Mutating a nanobody against an S23 ribosomal protein

The target was the S23 ribosomal protein from Bacteria candidate phyla, possibly a single domain of it: MFDFEQFPVYQKSEHYYAQALKILSNPKIDKNLKDQLKRASLSIVLNIAEGAGKYAKNDKKNFYVISKGSVNECVAILRILKIEGLIAEESFKVCYDLLLEIAKMLSGLINSMIQGDNRK

The starting nanobody, numbered sequentially rather than by an antibody scheme, was: QVQLVEYGGGSVQAGGYLRLSCVASGSTIRLDWMGWYRQAPGKERELVASIFDGGTKVYADSVKGRFTISRDNAKNTVYLQMNSLKPEDTAVYYCAAVSLEGPLKSYWGQGTQVTVSS

Folding the sequences together gives this model.
Amino acid sequence: MFDFEQFPVYQKSEHYYAQALKILSNPKIDKNLKDQLKRASLSIVLNIAEGAGKYAKNDKKNFYVISKGSVNECVAILRILKIEGLIAEESFKVCYDLLLEIAKMLSGLINSMIQGDNRK
Amino acid sequence: QVQLVEYGGGSVQAGGYLRLSCVASGSTIRLDWMGWYRQAPGKERELVASIFDGGTKVYADSVKGRFTISRDNAKNTVYLQMNSLKPEDTAVYYCAAVSLEGPLKSYWGQGTQVTVSS
């Protein structure tokens, strides 16, 4: 087992991705929105994994920043789907809560690397 | 190389309190994340509380307001103050840590039993 697979934020991002797949199974959702949500959701997972493998803290930080941006993108798309009446309130809340926790963890990682790299 | 050892587990009555500690030894490596997991019999392991090197904290909803995580970076020690304990808090509590110096490395303690009786 790779060490990054045991990292809590990675595990949470996979859990979110599994929930997002359930939403993506709805045939009424616009194909372009499905594609965007899938790409953004996968981007969260892959950038955490890639950052875990980097040696330099700035390189790691860059990937975690991209992952956090993808969290925001997922939230925005999910809110649009809710406005369009295409996801149940319960499904939205499950995904939203997971994304919020992922964002908090990513912010903690990013801040840790700023403190280690940059002292003012 | 890095070893994590938990202390402070035991049995208490409901409404009581416990303070867990976890000491990291065996290296000077920086532990960028430390946290506590728990696992009750027949249940999946769950993240209880997290603390990053910079002080950011994240808690599970089930323990928010009752548990407090803190760390002493100079001692490579993380603490979990558990107040207002409930029987459903009964579990083995595991300390975990992550180093981000180079490729990510993760470390786990052996676990300490916490039992809360009615």

All structures and binding effects described here were computed, and none was measured.

Round 1 combined R30L in CDR1 with G102F in CDR3. R30 had hydrogen bonded to target S112 while sitting near the like charge of target K57, and the backbone of G102 had hydrogen bonded to target K60. The prediction was that affinity would fall if the binder carried both mutations. The variant could not be placed reliably on the target. Leucine cannot make arginine's side-chain hydrogen bonds, and phenylalanine may have strained a turn that needed glycine, so either could have been responsible.

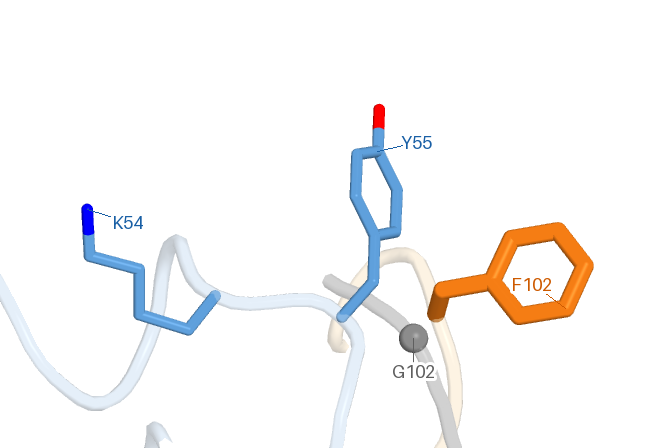
G102F near target K54 and Y55, with the old side chain in gray, the new one in orange and target residues in blue. Here and below, any dashes link polar atoms that lie close in one sampled model; the description keeps to bonds found in a majority of the models.

Round 2 tried L104Y in CDR3, where the leucine had packed against target D3, F7 and A52 and shared a backbone hydrogen bond with A52. The computed outcome for engagement of the target was a loss. No dependable pose emerged, perhaps because tyrosine was too large or too polar for the space.

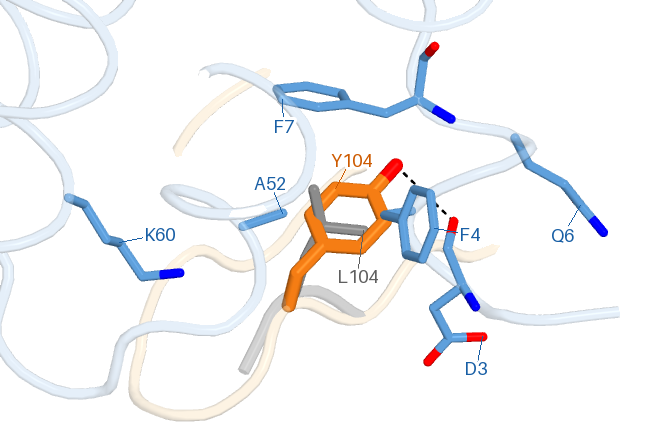
L104Y among target D3, F4, Q6, F7, A52 and K60.

Round 3 made K105S, at a CDR3 lysine that only grazed target D3. This mutation tended to leave predicted binding alone, and it was not kept. Serine also just brushed D3, which suggested that the side chain mattered little in this setting. A salt bridge appeared between binder R30 and target D117, without evident benefit.

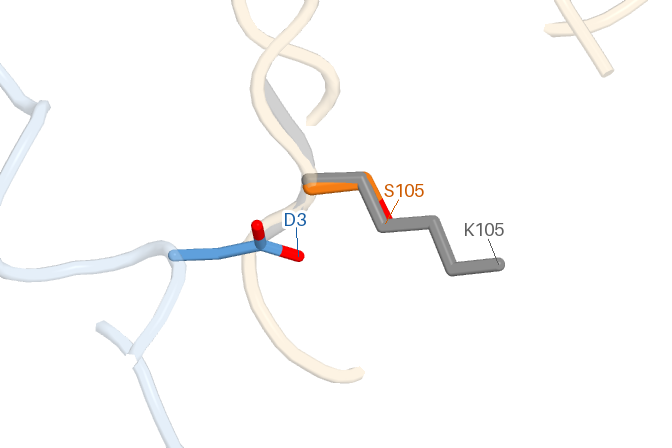
K105S beside target D3.

Round 4 paired R30S with G54Y in CDR2. R30 had hydrogen bonded to target S112, while G54 had scarcely reached target Q115. Basically, the pair pushed modelled binding nowhere, and the parent sequence stayed. S30 made no lasting contact, and Y54 lay against target G108 and S112. The new packing may have offset the lost hydrogen bonds, or neither may have counted for much.

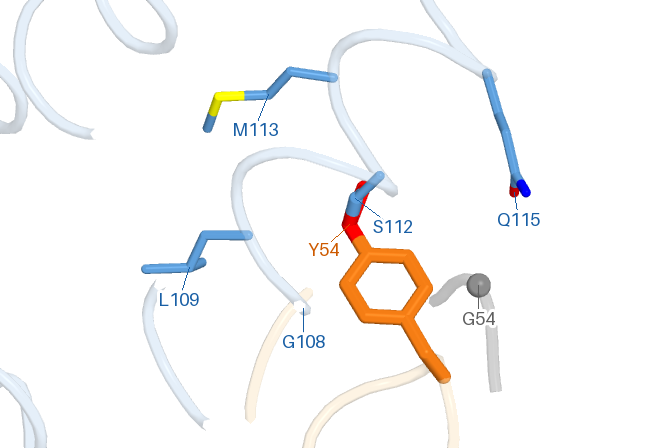
G54Y with target G108, L109, S112, M113 and Q115.

Round 5 built L104F from the parent sequence, again replacing the leucine that sat against target D3, F7 and A52. The variant was predicted to be the weaker binder, and its position on the target was uncertain. Since phenylalanine lacks tyrosine's hydroxyl, the bulk or flat shape of the ring was the likelier problem for both.

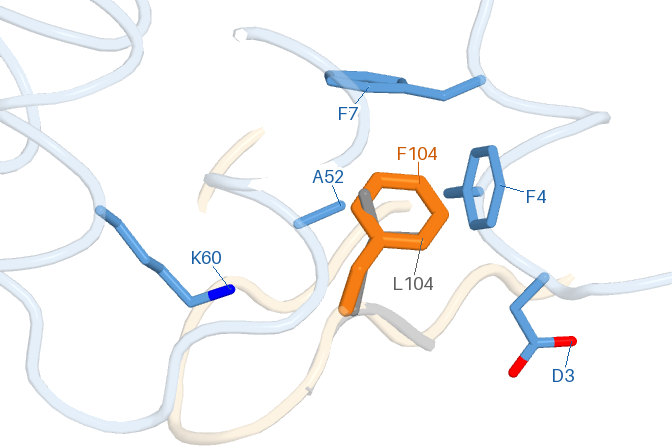
L104F among target D3, F4, F7, A52 and K60.

Round 6 introduced L100V in CDR3, where the leucine had rested on target K60 and M113. This variant was expected to show weaker binding than the parent sequence. It gave no trustworthy complex. Valine is shorter and branches closer to the backbone, so it may have failed to reach the methionine and the nonpolar stem of the lysine.

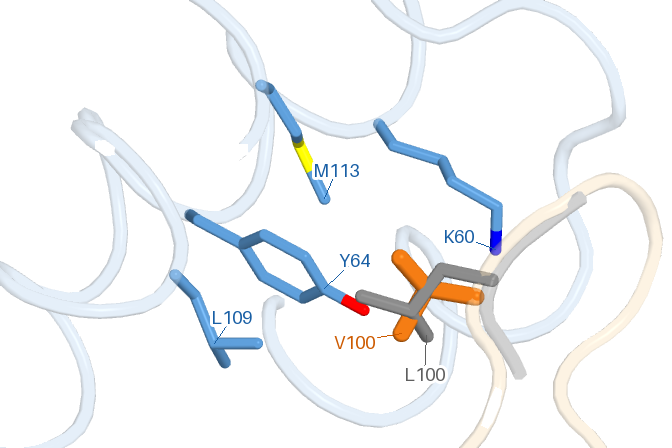
L100V with target K60, Y64, L109 and M113.

Round 7 made D32P in CDR1, at an aspartate in only glancing contact with target S112. With this mutation, predicted affinity rose sharply, and the variant became the parent sequence. Proline touched S112 just as lightly, but binder L47 now packed against target P8 and binder D53 hydrogen bonded to S112. The benefit therefore looked indirect, perhaps from removing an unhelpful negative charge or from reshaping the loop.

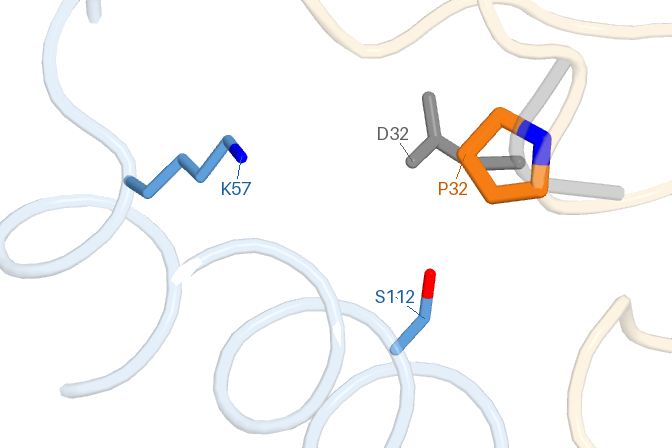
D32P near target K57 and S112.

Round 8 combined R30L with P103G in CDR3. R30 still had its hydrogen bonds to target S112, and P103 had leaned on target Y55. The modelled outcome was a large loss, with no well-defined pose. Glycine would remove the proline ring from the tyrosine and loosen the loop, but its effect could not be separated from that of R30L, which had also been part of round 1.

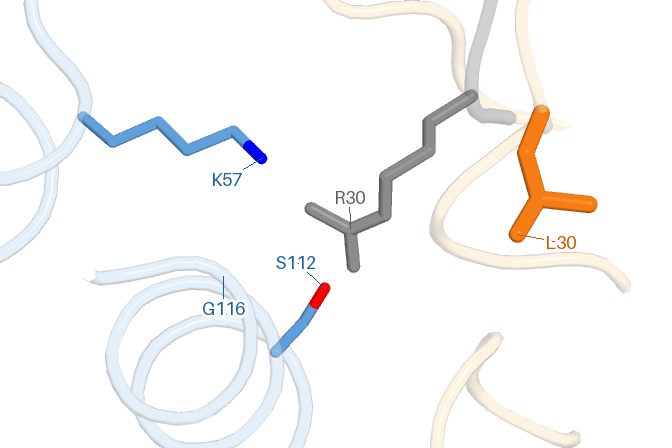
R30L near target K57, S112 and G116.

Round 9 repeated K105S, now with P32 in place and the lysine still only skimming target D3. This time the mutation worsened predicted binding greatly, and no reliable complex was obtained. That light contact did not explain the result. Evidently, tolerance of a mutation in one parent sequence did not guarantee tolerance in the next.

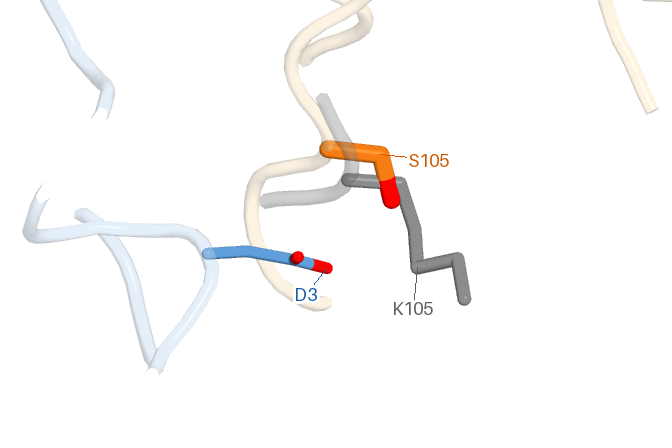
K105S next to target D3.

Round 10 tried K57T in the binder's CDR2, at a lysine with no consistent target contact. Computed binding moved essentially nowhere, and the lysine was retained. Threonine did not engage the target either, as would be expected for a side chain outside the interface.

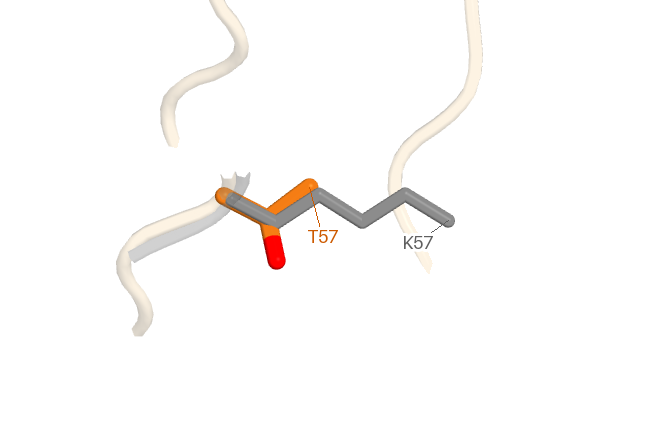
Binder mutation K57T, with no target residue close enough to be drawn.

Round 11 built D53S from the parent sequence, replacing the CDR2 aspartate that hydrogen bonded to target S112. It was predicted to be much the weaker binder, and it could not be positioned with any certainty. The shorter serine may have been unable to keep that hydrogen bond.

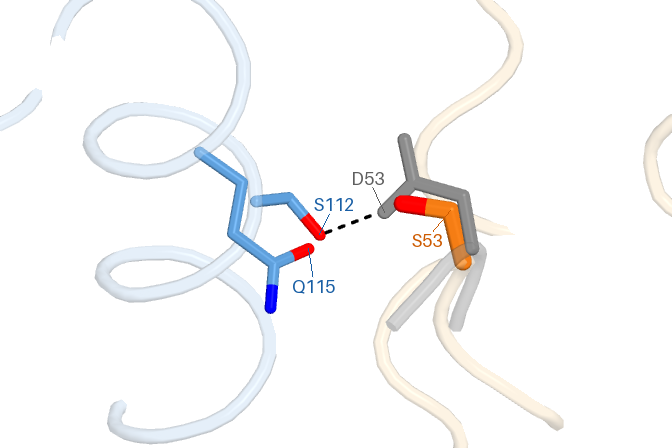
D53S near target S112 and Q115.

Round 12 put D53S together with S106F in CDR3. D53 had hydrogen bonded to target S112, and S106 to target D3 and Q6. The variant was expected to bind far more strongly than the parent sequence, and both mutations were carried forward. F106 packed against target D3, Q6 and F7 and made a backbone hydrogen bond to D3, while S53 hardly touched S112. Binder T56 gained packing against target K104, and the backbone of binder K57 hydrogen bonded to the same lysine. Binder R30 lost both its bonds to S112 and its closeness to target K57.

Only S106F distinguished this variant from that of round 11, so the phenylalanine probably drove the gain by covering surface that serine could not. It was never tried alone, which left open whether S53 helped or was merely tolerated.

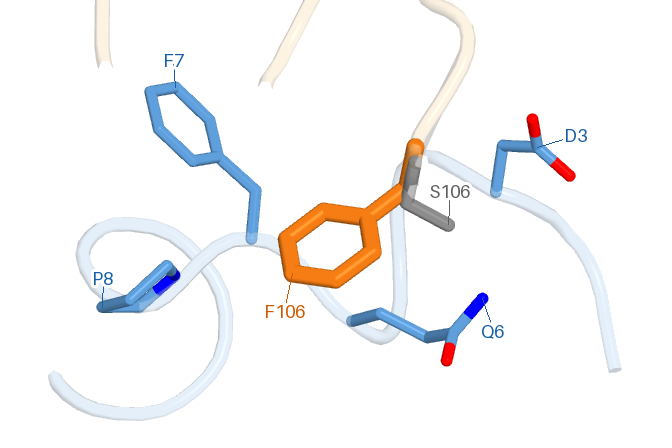
S106F with target D3, Q6, F7 and P8.

Round 13 made F106Y, adding a hydroxyl to the ring that lay against target D3, Q6 and F7. Affinity was predicted to fall steeply if the binder carried it. No convincing pose was found, but the tip of the ring may have had no room for a hydroxyl, or may have buried it without a hydrogen bond partner.

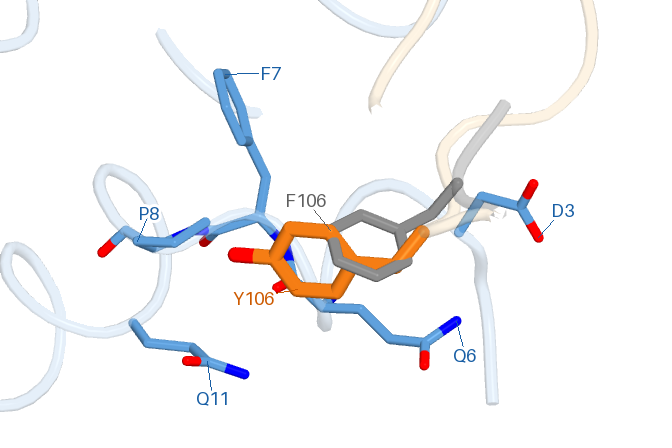
F106Y laid onto the parent sequence's pose, with target D3, Q6, F7, P8 and Q11.

Round 14 tried P32N, at the CDR1 proline that just brushed target S112. The computed outcome for engagement was an improvement, and N32 entered the parent sequence. Asparagine hydrogen bonded to S112, while binder V58 gained packing against target M105 and binder L100 against target L109. Both proline and asparagine had thus done better than aspartate, though in different backgrounds. That pointed to loss of the charge, more than rigidity, as the shared benefit, with the amide adding a hydrogen bond.

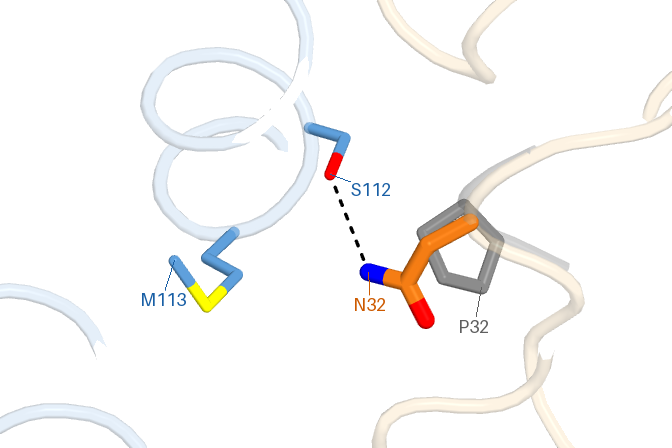
P32N beside target S112 and M113.

Round 15 introduced F52G in CDR2, where the ring had covered target M105, G108, L109 and S112. The mutation severely worsened modelled binding and left the binder without a clear placement. A glycine such as target G108 leaves a hollow on a helix face that an aromatic ring can fill, and removing the ring probably emptied it.

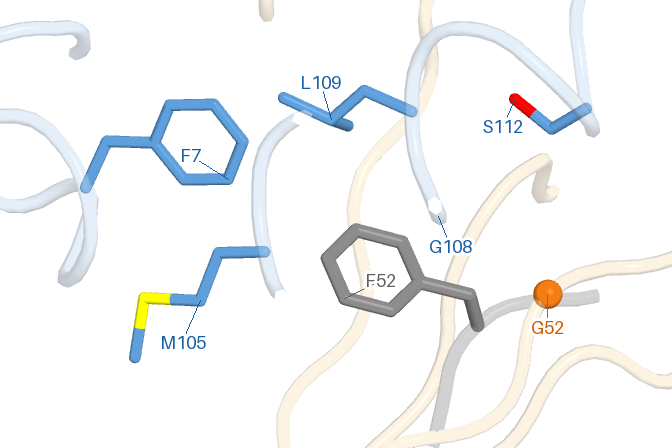
F52G with target F7, M105, G108, L109 and S112.

Round 16 made V58D in CDR2, at the valine resting on target M105. Basically, predicted binding did not move, and the valine stayed. D58 sat near the like charge of target E101, binder R30 again approached target K57, and binder F52 gained packing against target F7. That packing may have balanced the repulsions, or position 58 may have been exposed enough to tolerate a charge.

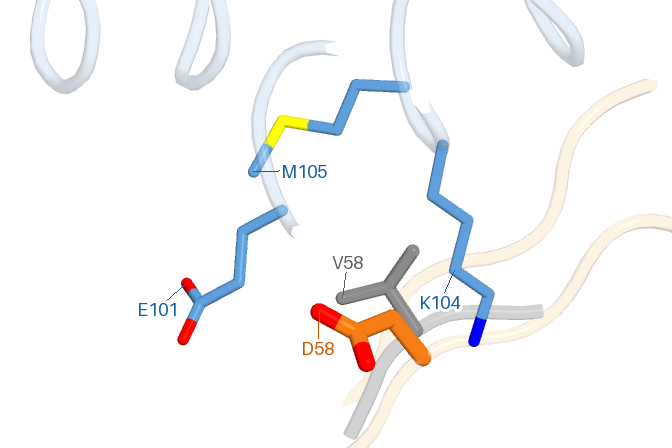
V58D near target E101, K104 and M105.

The best design overall came from round 14, carried D32N, D53S and S106F relative to the start, and was predicted to bind far better than the starting nanobody: QVQLVEYGGGSVQAGGYLRLSCVASGSTIRLNWMGWYRQAPGKERELVASIFSGGTKVYADSVKGRFTISRDNAKNTVYLQMNSLKPEDTAVYYCAAVSLEGPLKFYWGQGTQVTVSS

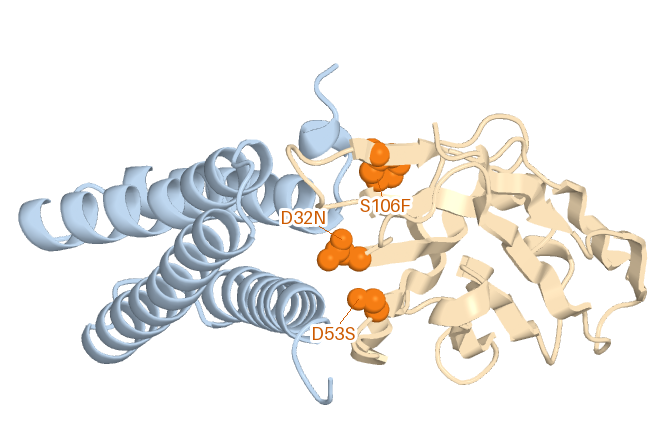
The whole final complex, with the target in pale blue, the binder in pale orange and the side chains that differ from the start as orange spheres.

Taken together, the predictions favored closely fitted nonpolar side chains. Around target D3, Q6 and F7, they favored phenylalanine at binder position 106 and leucine at 104. Along the target helix from M105 to M113, they favored phenylalanine at binder position 52 and leucine at 100, plus an uncharged residue at 32, preferably an asparagine able to hydrogen bond to target S112. Lysine at binder position 105, which formed a salt bridge with target D3 in the final model, looked worth keeping. So did binder G102 and P103, although they were only mutated alongside R30L. Binder W33, L47, T56, V98 and W108 also made contacts but were never varied.

The predictions disfavored aromatic rings at binder position 104, tyrosine at 106, and smaller side chains at 52 or 100, as well as D53S without S106F. Binder positions 57 and 58 each tolerated the one mutation tried there, with no predicted gain.